User: The target is a cadherin domain of human protocadherin Fat 4: PDPSIVVTFKEDSSSGRQVILDTATDSDIGSNGVDHRSYRIIRGNEAGRFRLDITLNPSGEGAFLHLVSKGGLDREVTPQYQLLVEVEDKGEPKRRGYLQVNVTVQDINDNPPVF

The starting minibinder is: SDRLLEYIAIRAINTAFQYPEMADEVGRIILYIAEYYRRRGNVKRGLFYIRYIIKFFKLSPELYYEAMRRVRLYEREQ

Predicted structure:
Amino acid sequence: PDPSIVVTFKEDSSSGRQVILDTATDSDIGSNGVDHRSYRIIRGNEAGRFRLDITLNPSGEGAFLHLVSKGGLDREVTPQYQLLVEVEDKGEPKRRGYLQVNVTVQDINDNPPVF
Amino acid sequence: SDRLLEYIAIRAINTAFQYPEMADEVGRIILYIAEYYRRRGNVKRGLFYIRYIIKFFKLSPELYYEAMRRVRLYEREQ
Repeated sequence: PDPSIVVTFKEDSSSGRQVILDTATDSDIGSNGVDHRSYRIIRGNEAGRFRLDITLNPSGEGAFLHLVSKGGLDREVTPQYQLLVEVEDKGEPKRRGYLQVNVTVQDINDNPPVF
Repeated sequence: SDRLLEYIAIRAINTAFQYPEMADEVGRIILYIAEYYRRRGNVKRGLFYIRYIIKFFKLSPELYYEAMRRVRLYEREQ
């Protein structure tokens, strides 16, 4: 089965709030290396509330995939989003991997977790 | 294991994004993780983490200067 994760955004309307998602590895989509420029949300973002940004390690060891809010999150209107993220490898023919991202919109004043 | 450490790092970073007032607390965790990688010979991974918190967190001046100092030390080991 495709991997899935749960992430949380507060319902404030601020653009630019973000979380980090797990990134694909070669074991997720094949042995040809991940094309980190190919990440895209292919389902669930019909209202346009999110975008993806990537932060790459210049040395090639690692990347952080950011899911960024474009604002307008309202728990009363849409308390959850089910986003499907697709990534391609660098192979020929290209192979594709998928990550299910379940977004929960929370009340603004939730307490931070305890470490 | 490195996989558990990566999981901890992601959760901590996301905590700081959700709760910016915890930036220093999370930043110290990330600095510890960076030092773990340096001590195991992976200075490049350690630098990635330190540069990441410098770029994305609003650290106190004291922690910011400590992070910058570590970048210089790690760079000499590359």

Where do they meet?

Expert: Binder helices 1 and 3 cover a strand surface around target I20, T55, F64 and H66. The end of helix 1 and the following loop reach target K10 and P112. All structures and binding changes here come from a model's assessment of each variant, not from measurement.

User: What does Y52R do as a first step?

Expert: Predicted affinity is lower. On helix 3, Y52 lies against target I20, T55 and F64 and hydrogen-bonds to H66. With arginine, the model cannot place the binder reliably, perhaps because a charge suits this largely nonpolar patch poorly.

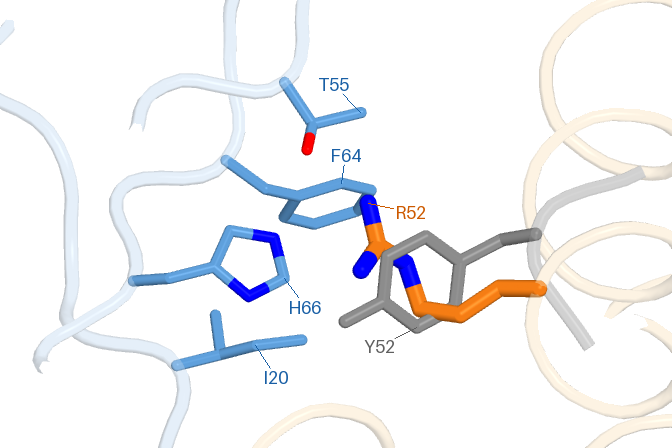
Y52R beside target I20, T55, F64 and H66, with the old side chain gray, the new one orange and target residues blue. Here and below, any dashes link polar atoms that lie close in one sampled model; some don't hold up in repeat predictions, and the text doesn't count them.

User: And I13M, in helix 1?

Expert: It ranks higher and becomes the parent sequence. Both side chains touch target I20 and F64. Flexible methionine may fit them better, though the contacts alone don't explain the gain.

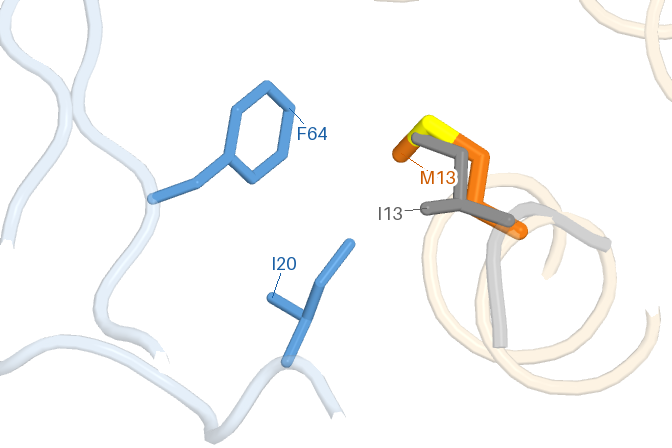
I13M with target I20 and F64.

User: What about E6F+F48L?

Expert: The pair is predicted to be very damaging. On helix 1, F6 gains contact with target D22 and T23. On helix 3, however, leucine loses the ring's contacts with target T55, L56 and A63. That lost coverage may matter, but this step doesn't separate the edits.

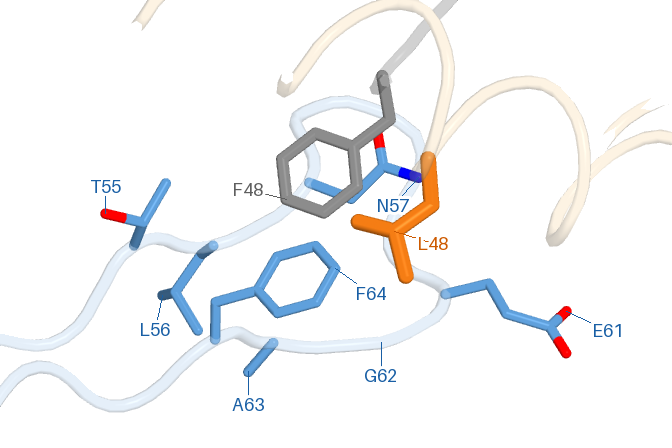
F48L with target T55, L56, N57, A63 and F64.

User: How does I10K fare?

Expert: It is computed to be unfavorable. The helix 1 lysine still meets target I20 and forms a salt bridge with D22, but gives up F64. The charge pair apparently cannot replace the hydrophobic contact.

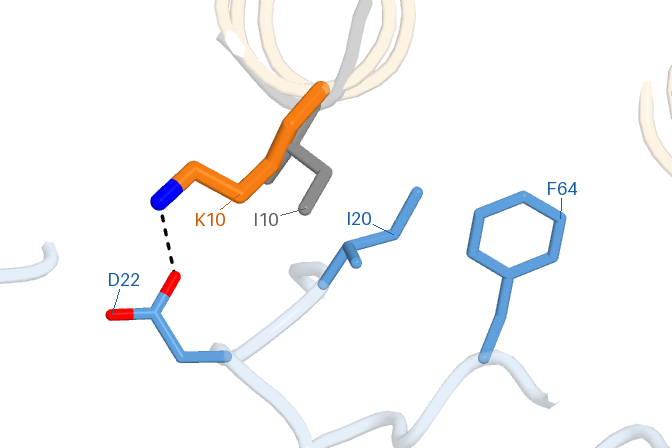
I10K with target I20, D22 and F64.

User: And E21V, in the loop after helix 1?

Expert: Predicted affinity is essentially unchanged, and the edit is not kept. Either residue only grazes target P112, so its chemistry probably matters little.

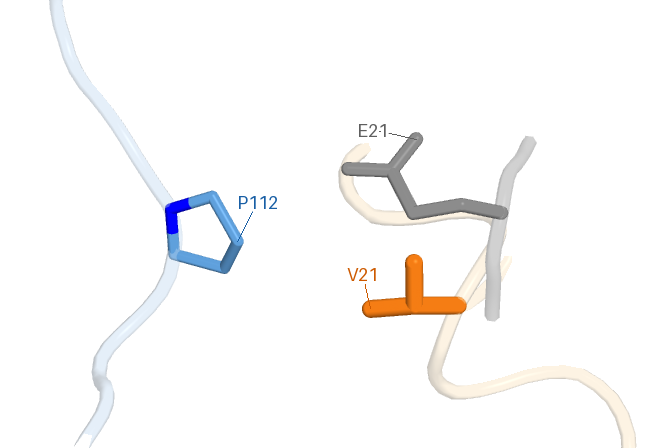
E21V near target P112.

User: What happens with F17S+Y19F?

Expert: This variant is far less likely to bind, by the model. On helix 1, F17 rests against target Q18 and I20, whereas serine offers just a hydrogen bond to that glutamine's backbone. In the binder's loop, F19 keeps the ring contacts but lacks the hydroxyl that bonds to the backbone of target N111. Either loss could contribute.

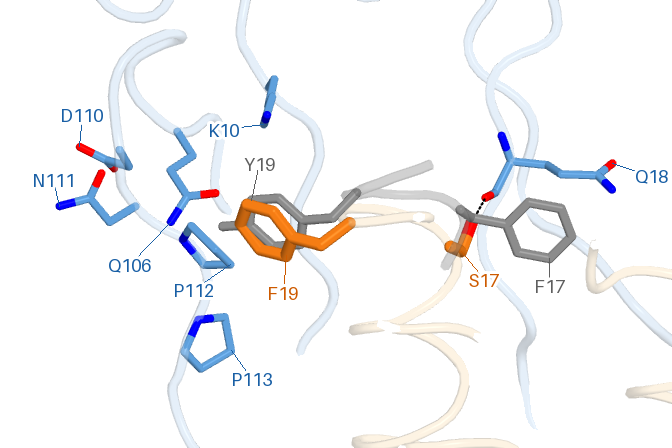
F17S+Y19F with target K10, Q18, N111 and P112.

User: What about M13Y?

Expert: It ranks about level with the parent sequence, so M13 stays. Tyrosine meets the same target residues, I20 and F64, suggesting there is room for a ring but no benefit from one.

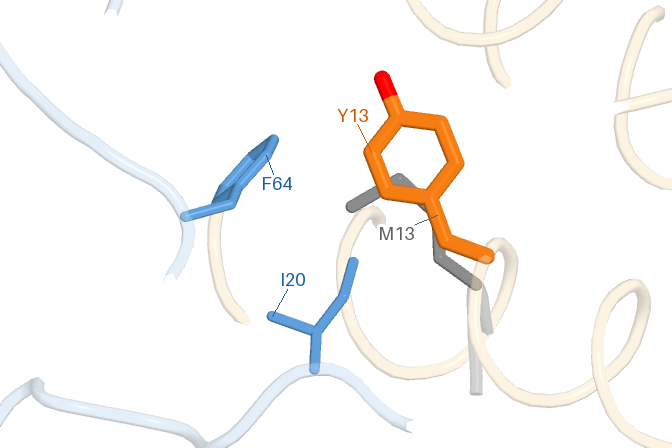
M13Y with target I20 and F64.

User: And Q18L, at the end of binder helix 1?

Expert: Predicted affinity is much higher, and the edit carries forward. Leucine gives up a hydrogen bond to target Q106, keeps K10 and adds T8, plausibly suiting the threonine's methyl group and the lysine's hydrocarbon stem. Elsewhere, binder R11 gains a salt bridge to target D22, and binder Y19 bonds to target Q106.

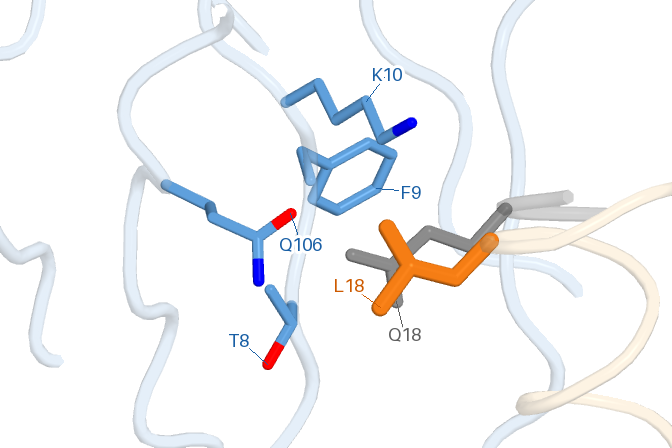
Q18L with target T8, K10 and Q106.

User: What does F48L do alone?

Expert: It ranks lower. The binder's phenylalanine spans target T55, L56, N57, G62, A63 and F64, while leucine reaches only N57 and F64. This broad patch seems to need the flat area of a ring.

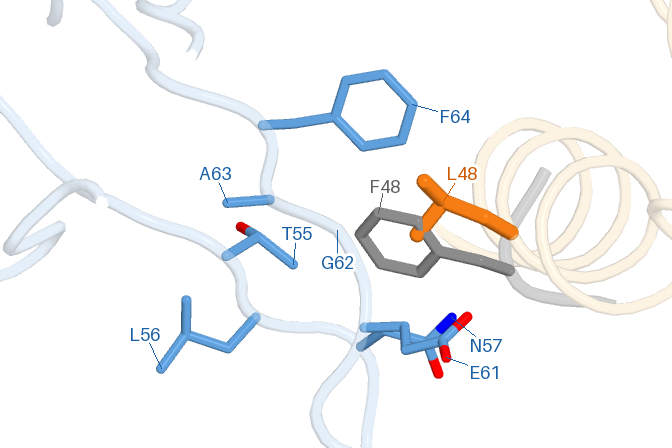
F48L with target T55, N57, G62 and F64.

User: How about E6R+Y52V?

Expert: Together they are predicted to be advantageous, and both enter the parent sequence. E6 has no lasting contact, whereas R6 hydrogen-bonds to the backbone of target A63 and leans against F64. Valine keeps target F64 but loses I20, T55 and H66. The arginine may offset those losses, though neither edit is tested alone.

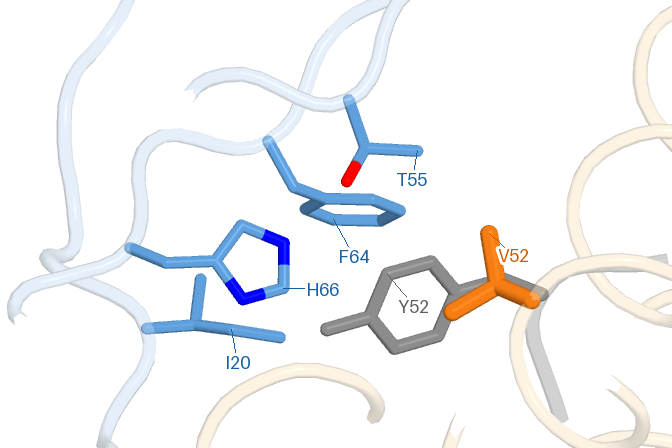
Y52V with target I20, T55, F64 and H66.

User: And R45M, in helix 3?

Expert: It is predicted to be tolerated, without a gain, so R45 stays. A salt bridge to target E61 becomes a simple contact with it, suggesting that this charge pair contributes little.

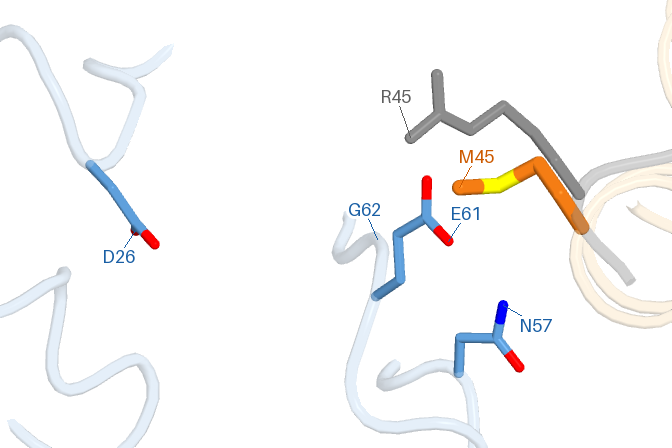
R45M with target N57, E61 and G62.

User: What comes of Y7R+I10R?

Expert: Predicted affinity is much lower. On helix 1, Y7 only brushes target D22, and R7 has no stable partner. R10 forms a salt bridge with target D22 and adds I5 and L21, but leaves F64. Binder R6 also loses its hold on target A63 and F64. The resemblance to I10K points toward position 10, although Y7R may share the cost.

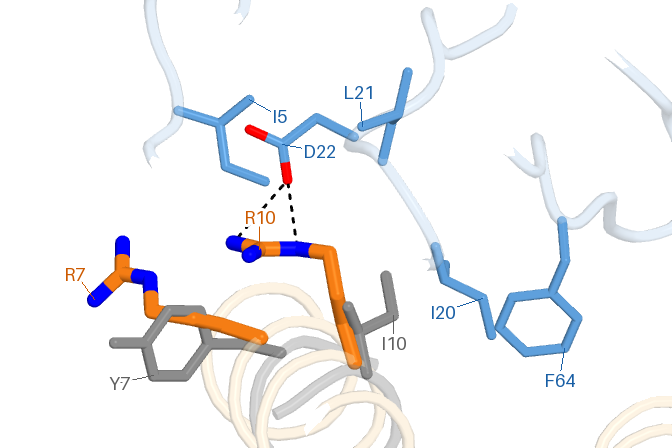
Y7R+I10R with target I5, I20, L21, D22 and F64.

User: And L18Q+F48S?

Expert: This step is computed to be strongly unfavorable. Glutamine loses target T8 and scarcely reaches K10, while serine is too small to cover the target patch around T55 and F64. Both probably hurt, given the earlier single edits at these positions.

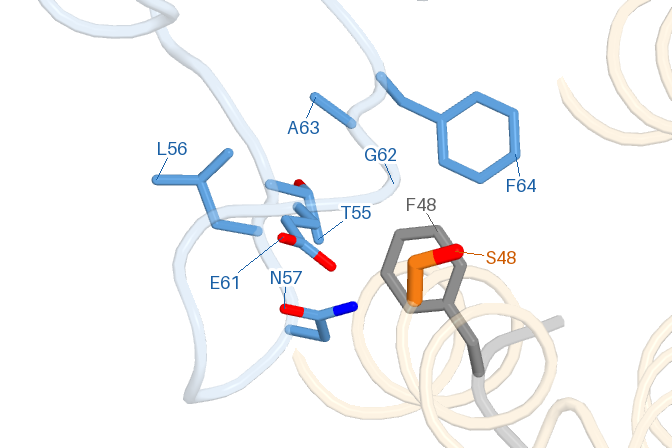
F48S with target T55, N57, G62 and F64.

User: What about F17H+K44Q?

Expert: The model makes this variant less likely to bind. Histidine retains target Q18 but loses I20, while on helix 3 both lysine and glutamine touch target S59. Lost hydrophobic contact at binder position 17 is the likelier cause, but it is not isolated.

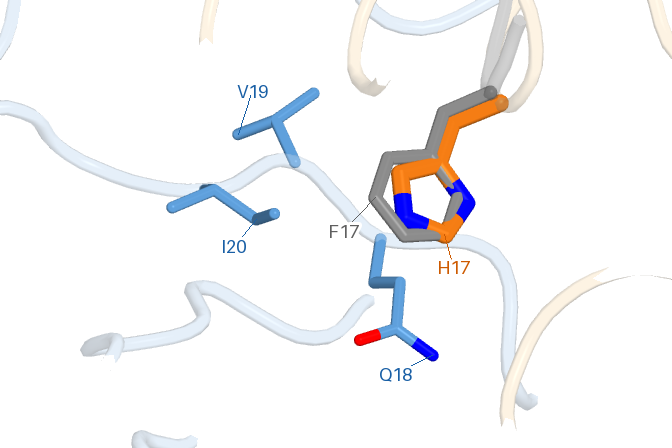
F17H with target Q18, V19 and I20.

User: How does R45H compare?

Expert: It ranks about the same and is not carried forward. Histidine drops the salt bridge and only skims target N57, E61 and G62. As with methionine, the bridge looks dispensable.

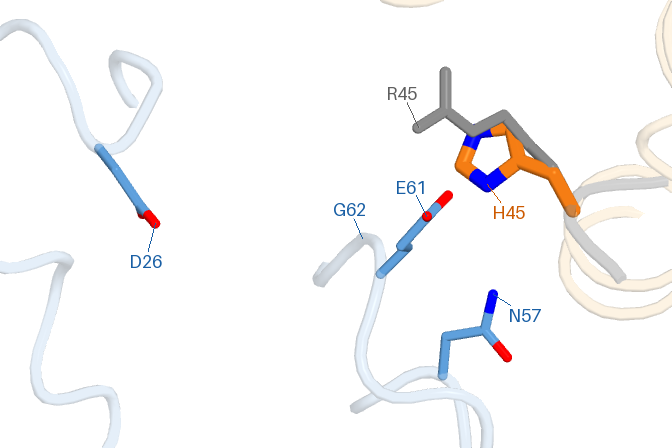
R45H with target N57, E61 and G62.

User: And L18M?

Expert: The edit is computed to be neutral, so L18 remains. Methionine also lies against target T8 and K10, and its backbone hydrogen-bonds to the latter. Another nonpolar side chain apparently serves equally well.

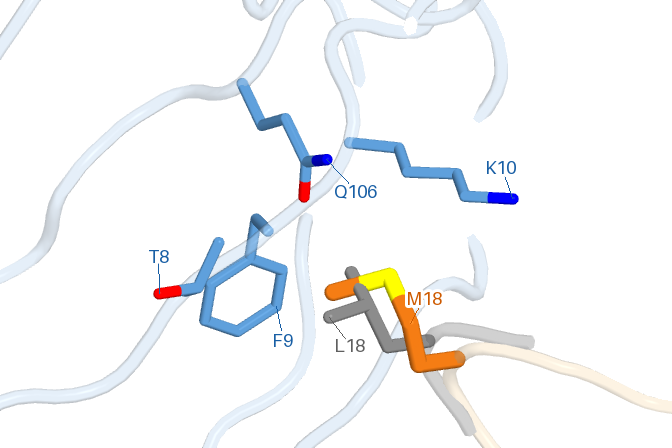
L18M with target T8 and K10.

User: What does L18I+F56E do?

Expert: It ranks far lower. Isoleucine preserves the contacts with target T8 and K10. On helix 3, F56 rests against target Q18 and H66, and glutamate trades these for a salt bridge with target R17. Binder R6 and I10 also lose target F64. Removing the ring is a plausible cause, though isoleucine's different branching could contribute.

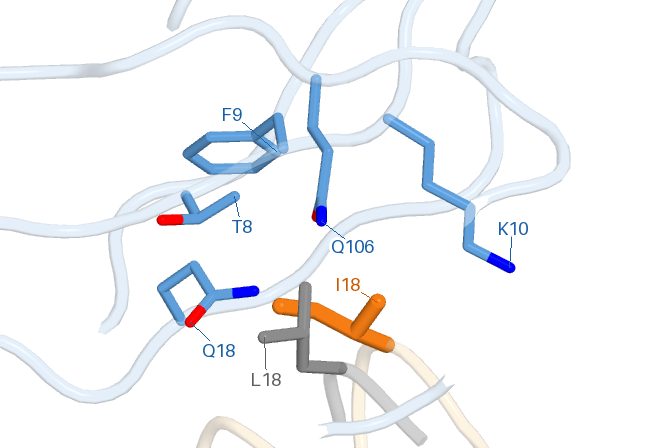
L18I with target T8, F9 and K10.

User: Which design ranks highest overall?

Expert: The one carrying E6R+I13M+Q18L+Y52V, with predicted affinity far above the start: SDRLLRYIAIRAMNTAFLYPEMADEVGRIILYIAEYYRRRGNVKRGLFYIRVIIKFFKLSPELYYEAMRRVRLYEREQ

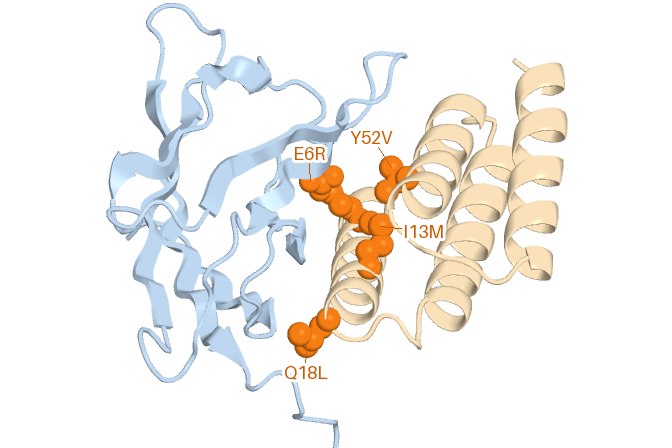
The final complex, with the target pale blue, the binder pale orange and side chains that differ from the start as orange spheres.

User: So what does this target want from a binder?

Expert: The predictions favor hydrophobic coverage of target I20, F64 and their surroundings. On the binder, that means isoleucine at 10, methionine or tyrosine at 13 and phenylalanine at 48, along with leucine or methionine at 18 against target T8 and K10. Paired edits suggest keeping the binder's F17, Y19 and F56, and favor R6 together with V52. Binder positions 21 and 45 appear tolerant.

The predictions argue against shrinking binder F48, returning to glutamine at 18, or putting a positive charge at 10 or 52. At this site, variants that trade a hydrophobic side chain for a salt bridge consistently rank lower.